# Side-chain replacements in a minibinder against a GspH/FimT family protein

The target is a GspH/FimT family protein from Ramlibacter sp., possibly a single domain of it.

Target sequence: MKATSFANMFVAQLQLARSEAIKRNHRVVACRSAGGVNCASAGGWEQGWIVFDDANNNGLRDDGELLLQRVDPLPAGWRISGNQNVSRYISFEPSGETRLASGAFQAGTITVCREQSTASEARQIIINAVGRPRIQKSTVASCA

Starting design, a 73-residue minibinder with three helices: QKKLTDEEFNKEMEKYMKLFEKYLDTDEKLEKKVADKMLEIEKQVTGEDVDKKEFWTALKARGEEKKRKKKAQ

Co-folded model of the target and the binder:
């Protein structure tokens, strides 16, 4: 399975989260997750992630918050990483826009690549503040 | 095209959002100028040209929301 397939899956999950936030009139959060229950405090998105209804708007999955999706870890050697503002979670408002838990603008770039110390073909997922993710091809000097 | 750190992005967007709120519903020309600056800042992080009208509409909605919350306090 190639970088394009993983990037398409990630974007599909973000699009689902955005649609659910609008439909439910609730914040819906995608966060990295190792066990598929709660948001992870470490590691990358490649360990897996969940999508949940953040009814109390705290950016964490509390008991009773509805789990909408769960995605298992990617195969060994694949990385999905983002800059700090998009590395832990991506939160969609009922308006469809993305915001940090603090209420600040959430934007950044998530890179999907295969781990290697030399130039690697990658896919980048652009997260903009209006909540419309987009994929582009790129090459990274290394993928760790 | 110069990239910003997340800390720089957060500071600049907050700064200009406060200016946007100041001009919201009082000076449309300055409102649009501030929105254009914020779009340039967003582009330095994403590299993307987001639609100007969509972005400005989102900022207005956000600004109106902040006004309502402040008034309710």
């Amino acid at each position: 399975m190639k970088a394009t397939s993983f990037a398409n899956m990630f974007v599909a999950q973000l699009q689902l989260a955005r649609s659910e936030a609008i439909k439910r009139n609730h914040r819906v959060v995608a966060c990295r997750s190792a066990g598929g229950v709660n948001c992870a405090s470490a590691g990358g998105w490649e360990q897996g992630w969940i999508v949940f209804d953040d009814a109390n708007n705290n950016g964490l999955r509390d008991d009773g918050e509805l789990l909408l999706q769960r995605v298992d870890p990617l195969p060994a050697g694949w990385r999905i990483s983002g800059n700090q503002n998009v590395s832990r979670y991506i939160s969609f408002e009922p308006s469809g826009e993305t915001r940090l838990a603090s209420g600040a603008f959430q934007a950044g770039t998530i890179t999907v690549c295969r781990e290697q110390s030399t130039a690697s073909e990658a896919r980048q997922i652009i997260i903009n503040a209006v909540g419309r993710p987009r994929i582009q091809k790129s090459t990274v000097a290394s993928c760790a | 095209q110069k990239k910003l750190t997340d800390e720089e992005f957060n500071k600049e967007m907050e700064k200009y959002m406060k200016l946007f709120e100041k001009y919201l519903d009082t000076d449309e020309k300055l409102e649009k100028k501030v929105a254009d600056k914020m779009l340039e800042i967003e582009k330095q992080v994403t590299g993307e040209d987001v639609d100007k009208k969509e972005f400005w509409t989102a900022l207005k909605a956000r600004g109106e929301e902040k006004k309502r919350k402040k008034k309710a306090q």

The site consists of loops and strands around target Phe105, which the binder surrounds with Phe9, Met13, Met17, Met38 and Leu59. Target Ala107, Ile126 and Val130 offer further nonpolar surface, while the target's Asn83–Asn85 loop, Glu97, Arg99, Arg132 and Arg134 supply polar and charged partners.

All structures and outcomes here are computational predictions, not assay results. Each trial makes replacements in the incumbent, the best binder design so far.

## Trial 1: Thr57Arg/Ala61Ile

Thr57 and Ala61, in helix 3, make no lasting contact with the target. Against the starting design, the variant wins on predicted affinity and becomes the incumbent. Ile61 rests against target Ser95, while Arg57 finds no steady partner. The longer reach of isoleucine may explain the gain, although neither replacement is tested alone.

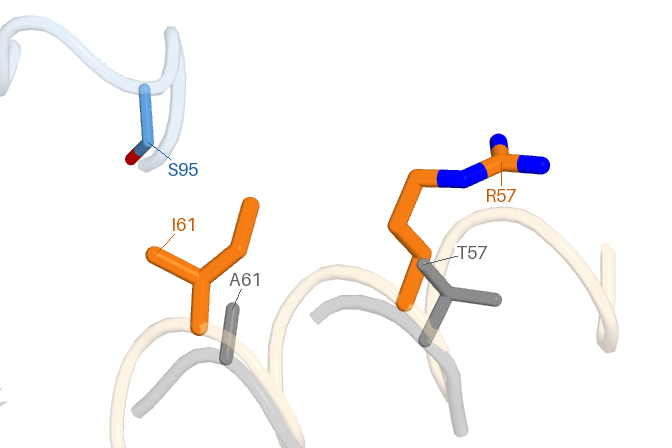
Ala61Ile and Thr57Arg near target Ser95, with old side chains in gray, new ones in orange and target residues in blue. Here and below, any dashes link polar atoms that lie close in one sampled model; the description keeps to bonds found in a majority of the models.

## Trial 2: Glu48Arg/Glu54Ala

Loop residue Glu48 touches target Ile126 and forms a salt bridge with Arg134. Glu54, in helix 3, pairs with target Arg18 and Arg132 and touches Val130. With these replacements, the modelled complex seems far more loosely bound. No reliable binding mode emerges, plausibly because an arginine-rich surface loses two acidic partners and faces a new positive charge.

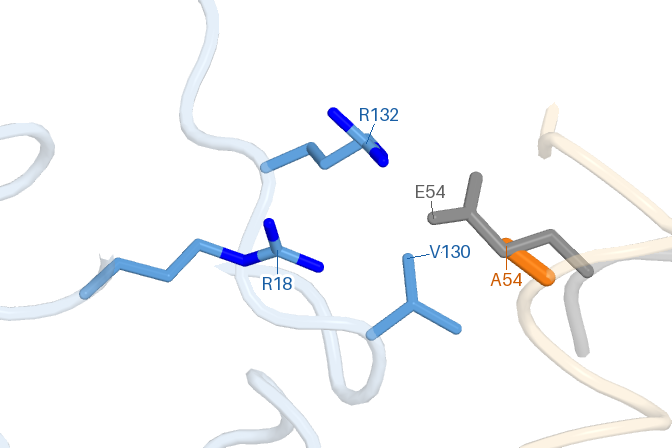
Glu54Ala, overlaid on the incumbent's pose, with target Arg18, Val130 and Arg132.

## Trial 3: Glu42Asp/Arg57Thr/Arg62Gly

Glu42, in helix 2, touches target Asn128, and Arg57 has no partner. Arg62, in helix 3, pairs with target Glu97, lies against Arg99 and Phe105, and hydrogen-bonds to the Gly103 backbone. The set is likely very detrimental to binding. The variant cannot be placed with confidence. Glycine may contribute, as it removes the whole arginine side chain and tends to destabilize helices.

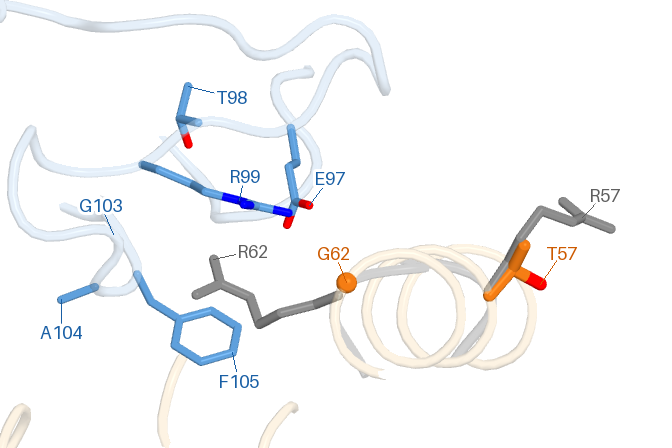
Arg62Gly and Arg57Thr, overlaid on the incumbent's pose, with target Glu97, Arg99, Gly103 and Phe105.

## Trial 4: Asn10Tyr/Glu54Asp

Asn10, in helix 1, hydrogen-bonds to target Asn85, and binder Glu54 bridges target Arg18 and Arg132. The prediction for this pair is a large setback. Tyr10 keeps the hydrogen bond and adds packing against target Leu100 and Ala104, but Asp54 retains only the salt bridge to target Arg132. Aspartate may be too short to serve both arginines, though the tyrosine could also carry a cost.

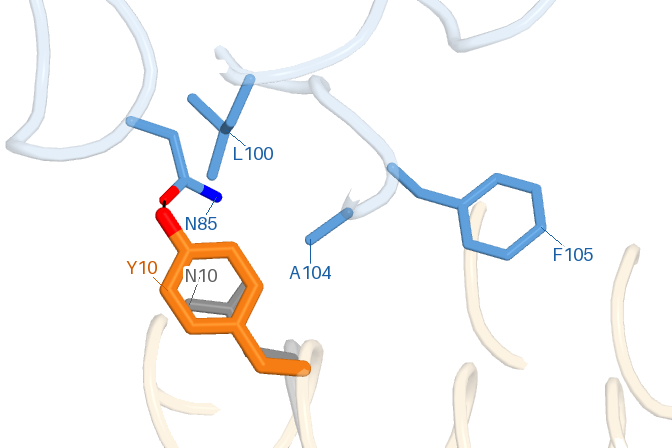
Asn10Tyr with target Asn85, Leu100, Ala104 and Phe105.

## Trial 5: Val45Ser/Glu48Tyr/Phe55Tyr

Val45, in helix 2, touches target Ala107; Glu48 pairs with target Arg134; and Phe55, in helix 3, meets target Val130. In this variant, the computed interaction is weakened. Ser45 loses contact, Tyr55 only grazes target Ala129 and Val130, and Tyr48 trades the salt bridge for a hydrogen bond. Binder Glu42 and Thr46 now reach target Ala107, apparently too little to offset the lost packing and charge pairing.

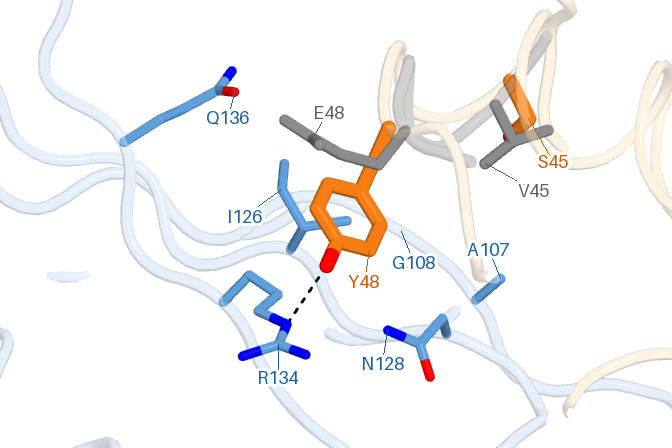
Glu48Tyr and Val45Ser with target Ala107, Gly108, Ile126 and Arg134.

## Trial 6: Glu54Ile/Arg62Gln

Both original residues form salt bridges, Glu54 with target Arg18 and Arg132, and Arg62 with target Glu97. Against the incumbent, the variant loses heavily on predicted affinity. Its placement is uncertain, perhaps because neutral side chains cannot supply the charge pairs that position helix 3.

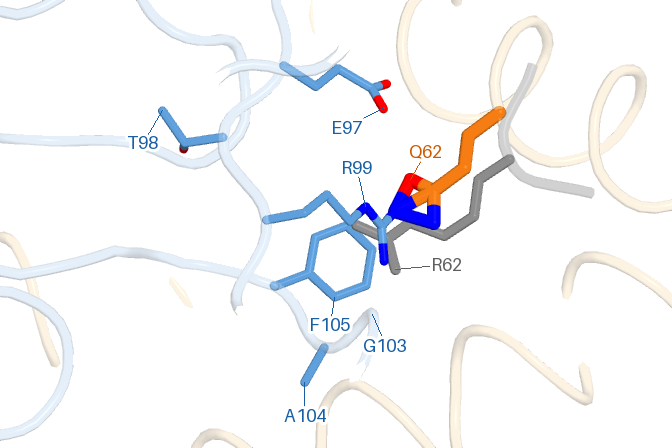
Arg62Gln with target Glu97, Arg99, Gly103 and Phe105.

## Trial 7: Glu42Lys/Leu59Phe/Arg62Lys

Glu42 touches target Asn128, while Leu59 and Arg62 of helix 3 both lie against target Phe105. With these replacements, the modelled complex seems much looser, and no dependable arrangement is found. Lysine keeps the charge at position 62 but lacks arginine's flat, multiply hydrogen-bonding head. The charge reversal at 42 or the bulk at 59 could also be responsible.

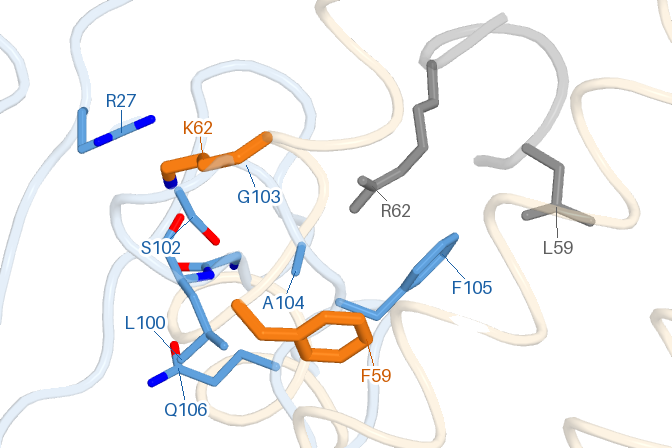
Arg62Lys and Leu59Phe, overlaid on the incumbent's pose, with target Arg99, Gly103 and Phe105.

## Trial 8: Asp6Ser/Arg62Ala/Glu65Tyr

Asp6, in helix 1, hydrogen-bonds to the target's Asn83–Asn85 loop. In helix 3, Arg62 and Glu65 pair with target Glu97 and Arg99, respectively. The set is likely detrimental to binding.

The binder shifts, leaving Ser6 just brushing target Asn85, Ala62 against target Ser95 and Glu97, and Tyr65 hydrogen-bonded to target Asn25. Binder Glu14 takes over the pairing with target Arg99, but binder Met38 leaves target Phe105. The new contacts seem not to repay those given up.

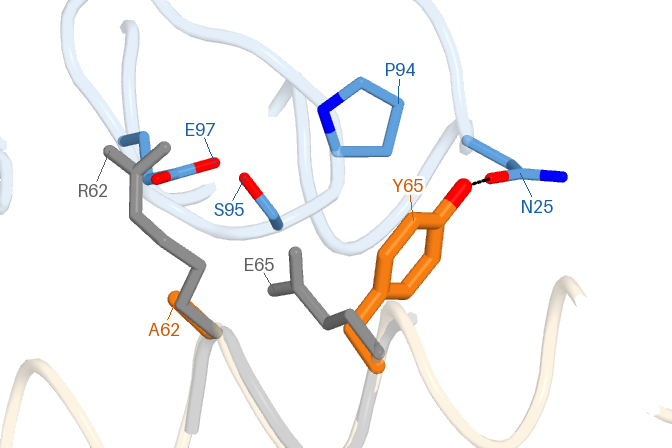
Arg62Ala and Glu65Tyr, with the incumbent overlaid on the variant's pose, beside target Asn25, Pro94, Ser95 and Glu97.

## Trial 9: Glu48Leu/Ile61Gln/Arg62Glu

Glu48 pairs with target Arg134, Ile61 touches target Ser95, and Arg62 pairs with target Glu97. The predicted result is a major setback. No trustworthy complex forms, plausibly because both charge pairs are removed and Glu62 would face the target's acidic Glu97.

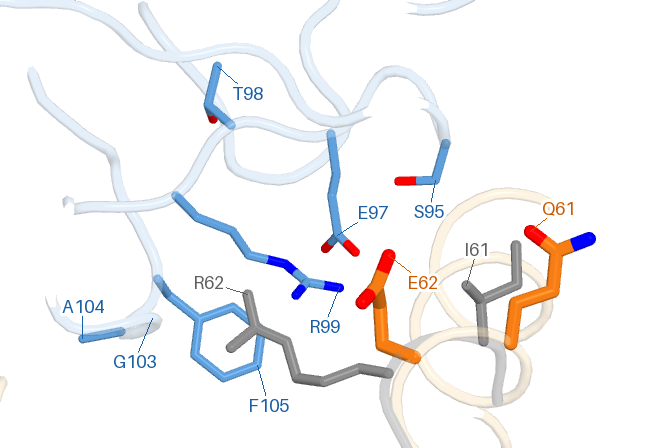
Arg62Glu and Ile61Gln, overlaid on the incumbent's pose, with target Ser95, Glu97, Arg99 and Phe105.

## Trial 10: Phe9Tyr/Glu54Ala/Arg62Lys

Phe9, in helix 1, sits against target Phe105 and Ala107, while binder Glu54 and Arg62 make their salt bridges from helix 3. In this variant, the computed interaction is greatly weakened. The binding geometry is unresolved. Ala54 and Lys62 each appear in an earlier losing variant, which casts suspicion on them without clearing the new hydroxyl at position 9.

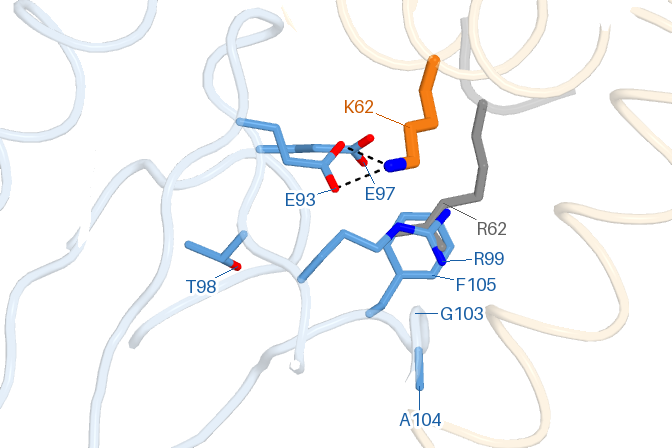
Arg62Lys with target Glu93, Glu97, Arg99 and Phe105.

## Trial 11: Thr5Asn/Glu42Asn/Val45Phe

Loop residue Thr5 has no steady partner, Glu42 touches target Asn128, and Val45 touches target Ala107. The variant wins on predicted affinity by a wide margin and becomes the incumbent.

Asn42 hydrogen-bonds to the backbone of target Ala129, and Phe45 covers target Ala107 and Gly108. Asn5 stays out of contact, and binder Asp6 loses its hydrogen bond to target Asn83. Alanine and glycine probably leave room for an aromatic ring, but the credit cannot be divided between that packing and the new backbone bond.

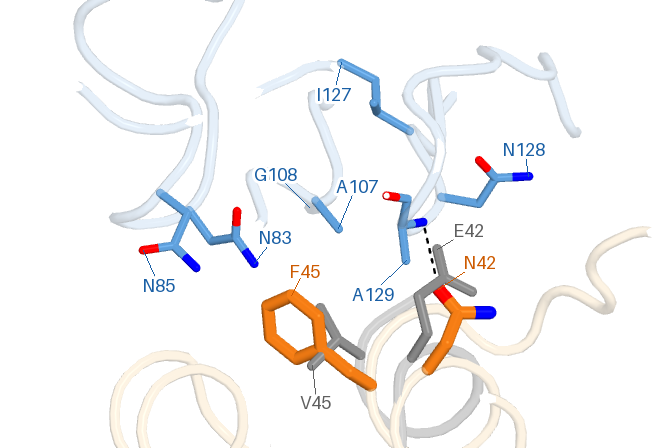
Val45Phe and Glu42Asn with target Ala107, Gly108, Asn128 and Ala129.

## Trial 12: Asp6Glu/Val34Ile/Ala58Ile

Asp6 binds the backbone of target Gln84 and Asn85. Val34, in helix 2, has no steady target contact, and Ala58, in helix 3, scarcely reaches target Glu97 and Val130. With these replacements, the modelled complex seems more tightly bound, and all three are carried forward.

Glu6 keeps the backbone bonds and adds one to the side chain of target Asn85. Ile58 packs against target Glu97 and Val130, while Ile34 remains off the interface. Binder Thr46 and Glu48 gain contact with target Asn128, and binder Phe55 succeeds Leu59 against target Phe105. The larger side chains may together close gaps at the interface.

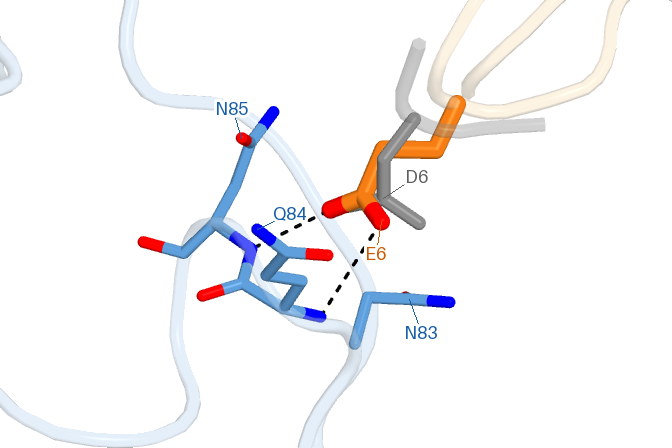
Asp6Glu with target Asn83, Gln84 and Asn85.

## Trial 13: Asn42Tyr/Phe55Met/Arg62Leu

Asn42 binds the backbone of target Ala129, Phe55 touches target Phe105 and Val130, and Arg62 has polar links to target Glu97 and Gly103. The set is likely highly detrimental to binding. All three new side chains still pack against the target, but the polar links at 42 and 62 vanish, as does the bridge from binder Glu54 to target Arg132. This suggests that packing alone cannot replace them.

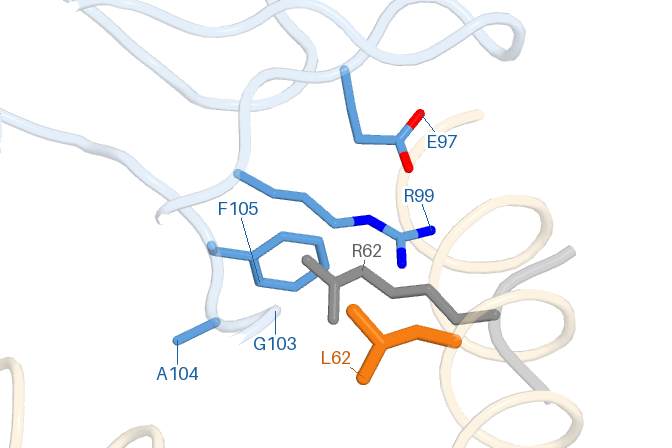
Arg62Leu with target Glu97, Arg99, Gly103 and Phe105.

## Trial 14: Asn42Asp/Glu48Gln

Asn42 binds the backbone of target Ala129, while Glu48 pairs with target Arg134 and hydrogen-bonds to Asn128. The prediction is a neutral change, so the incumbent stays. Asp42 keeps the backbone bond. Gln48 loses the salt bridge but still binds target Asn128 and adds a bond to the Ile126 backbone. A charge at 48 thus appears dispensable when hydrogen bonding compensates.

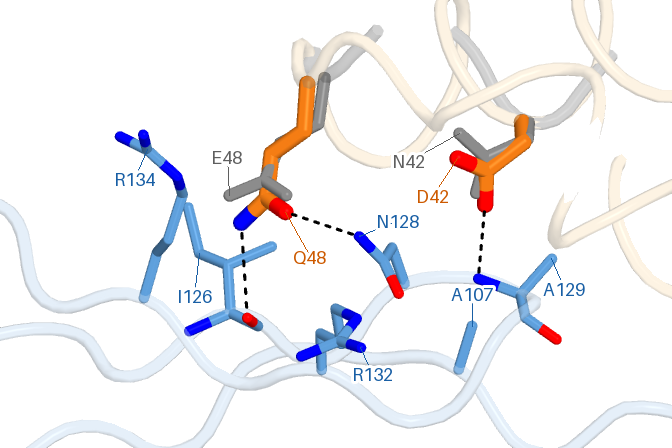
Glu48Gln and Asn42Asp with target Ile126, Asn128, Ala129 and Arg134.

## Trial 15: Glu6Arg/Asn42Gly/Glu54Gln

Glu6 holds the target's Asn83–Asn85 loop, Asn42 binds target Ala129, and Glu54 bridges target Arg18 and Arg132. In this variant, the computed interaction is sharply weakened. No convincing pose results, possibly because three separate polar attachments are disturbed at once.

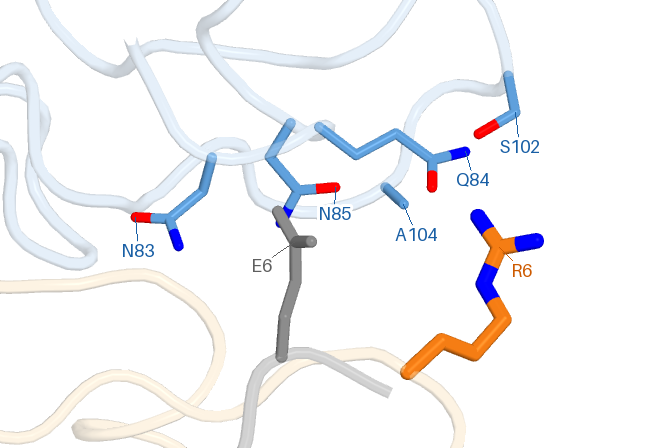
Glu6Arg, overlaid on the incumbent's pose, with target Asn83, Gln84 and Asn85.

## Trial 16: Phe45Glu/Arg62Met/Glu65Phe

Phe45 covers target Ala107 and Gly108, while binder Arg62 and Glu65 pair with target Glu97 and Arg99. Against the incumbent, the variant loses badly on predicted affinity. Its contacts cannot be assigned reliably. A carboxylate on a nonpolar patch and the removal of two charged partners are both plausible causes.

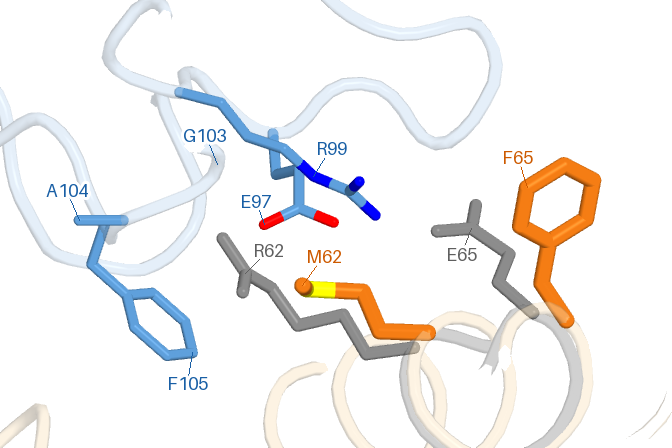
Arg62Met and Glu65Phe, overlaid on the incumbent's pose, with target Glu97, Arg99 and Phe105.

## Trial 17: Glu6Asn/Met17His/Met38Val

Glu6 hydrogen-bonds to target Gln84 and Asn85, while Met17 of helix 1 and Met38 of helix 2 touch target Phe105. With these replacements, the modelled complex seems far more loosely bound. Asn6 reaches only target Asn83, and His17 leaves target Phe105 to bind the Ser102 backbone. Val38 keeps contact with the ring, joined by binder Phe20. The loss may reflect a poorer hold on the loop and a polar residue beside the nonpolar cluster.

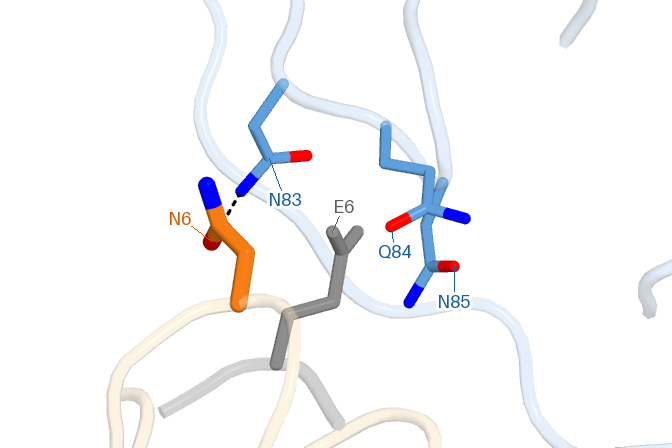
Glu6Asn with target Asn83, Gln84 and Asn85.

## The final design and what the target favors

The best design overall comes from trial 12 and is predicted to bind far better than the start. It carries Thr5Asn/Asp6Glu/Val34Ile/Glu42Asn/Val45Phe/Thr57Arg/Ala58Ile/Ala61Ile.

Final sequence: QKKLNEEEFNKEMEKYMKLFEKYLDTDEKLEKKIADKMLEINKQFTGEDVDKKEFWRILKIRGEEKKRKKKAQ

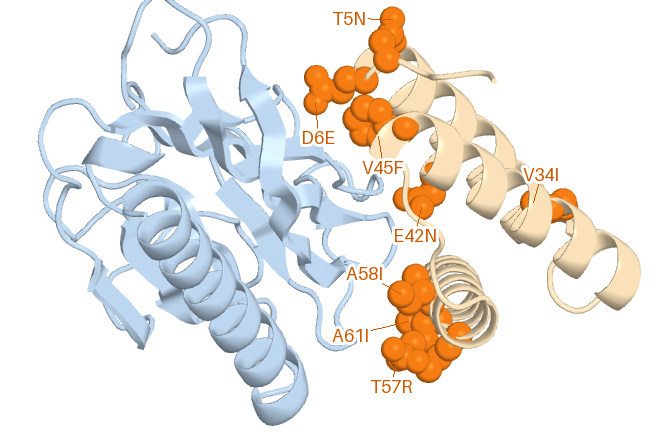
The whole final complex, with the target in pale blue, the binder in pale orange and side chains that differ from the start as orange spheres.

Because replacements always come in groups, preferences at single positions are inferences. The predictions favor a nonpolar cradle for target Phe105, built from binder Phe9, Met13, Met17, Met38 and Phe55. They also favor substantial nonpolar side chains elsewhere on the binding face: phenylalanine at 45, over target Ala107 and Gly108, and isoleucine at 58 and 61.

Around this packing, they favor glutamate at 54 for target Arg18 and Arg132, arginine at 62 for target Glu97 and Gly103, and glutamate at 65 for target Arg99. Glutamate at 6 suits the target's Asn83–Asn85 loop. Positions 42 and 48 suit hydrogen-bonding side chains, with Asn42 plus Glu48 and Asp42 plus Gln48 faring alike.

The predictions argue most consistently against replacing binder Glu54 or Arg62, since every variant that does so loses, even when the charge is kept. They also disfavor polar side chains at 17 and 45, and positive charges at 6, 42 and 48.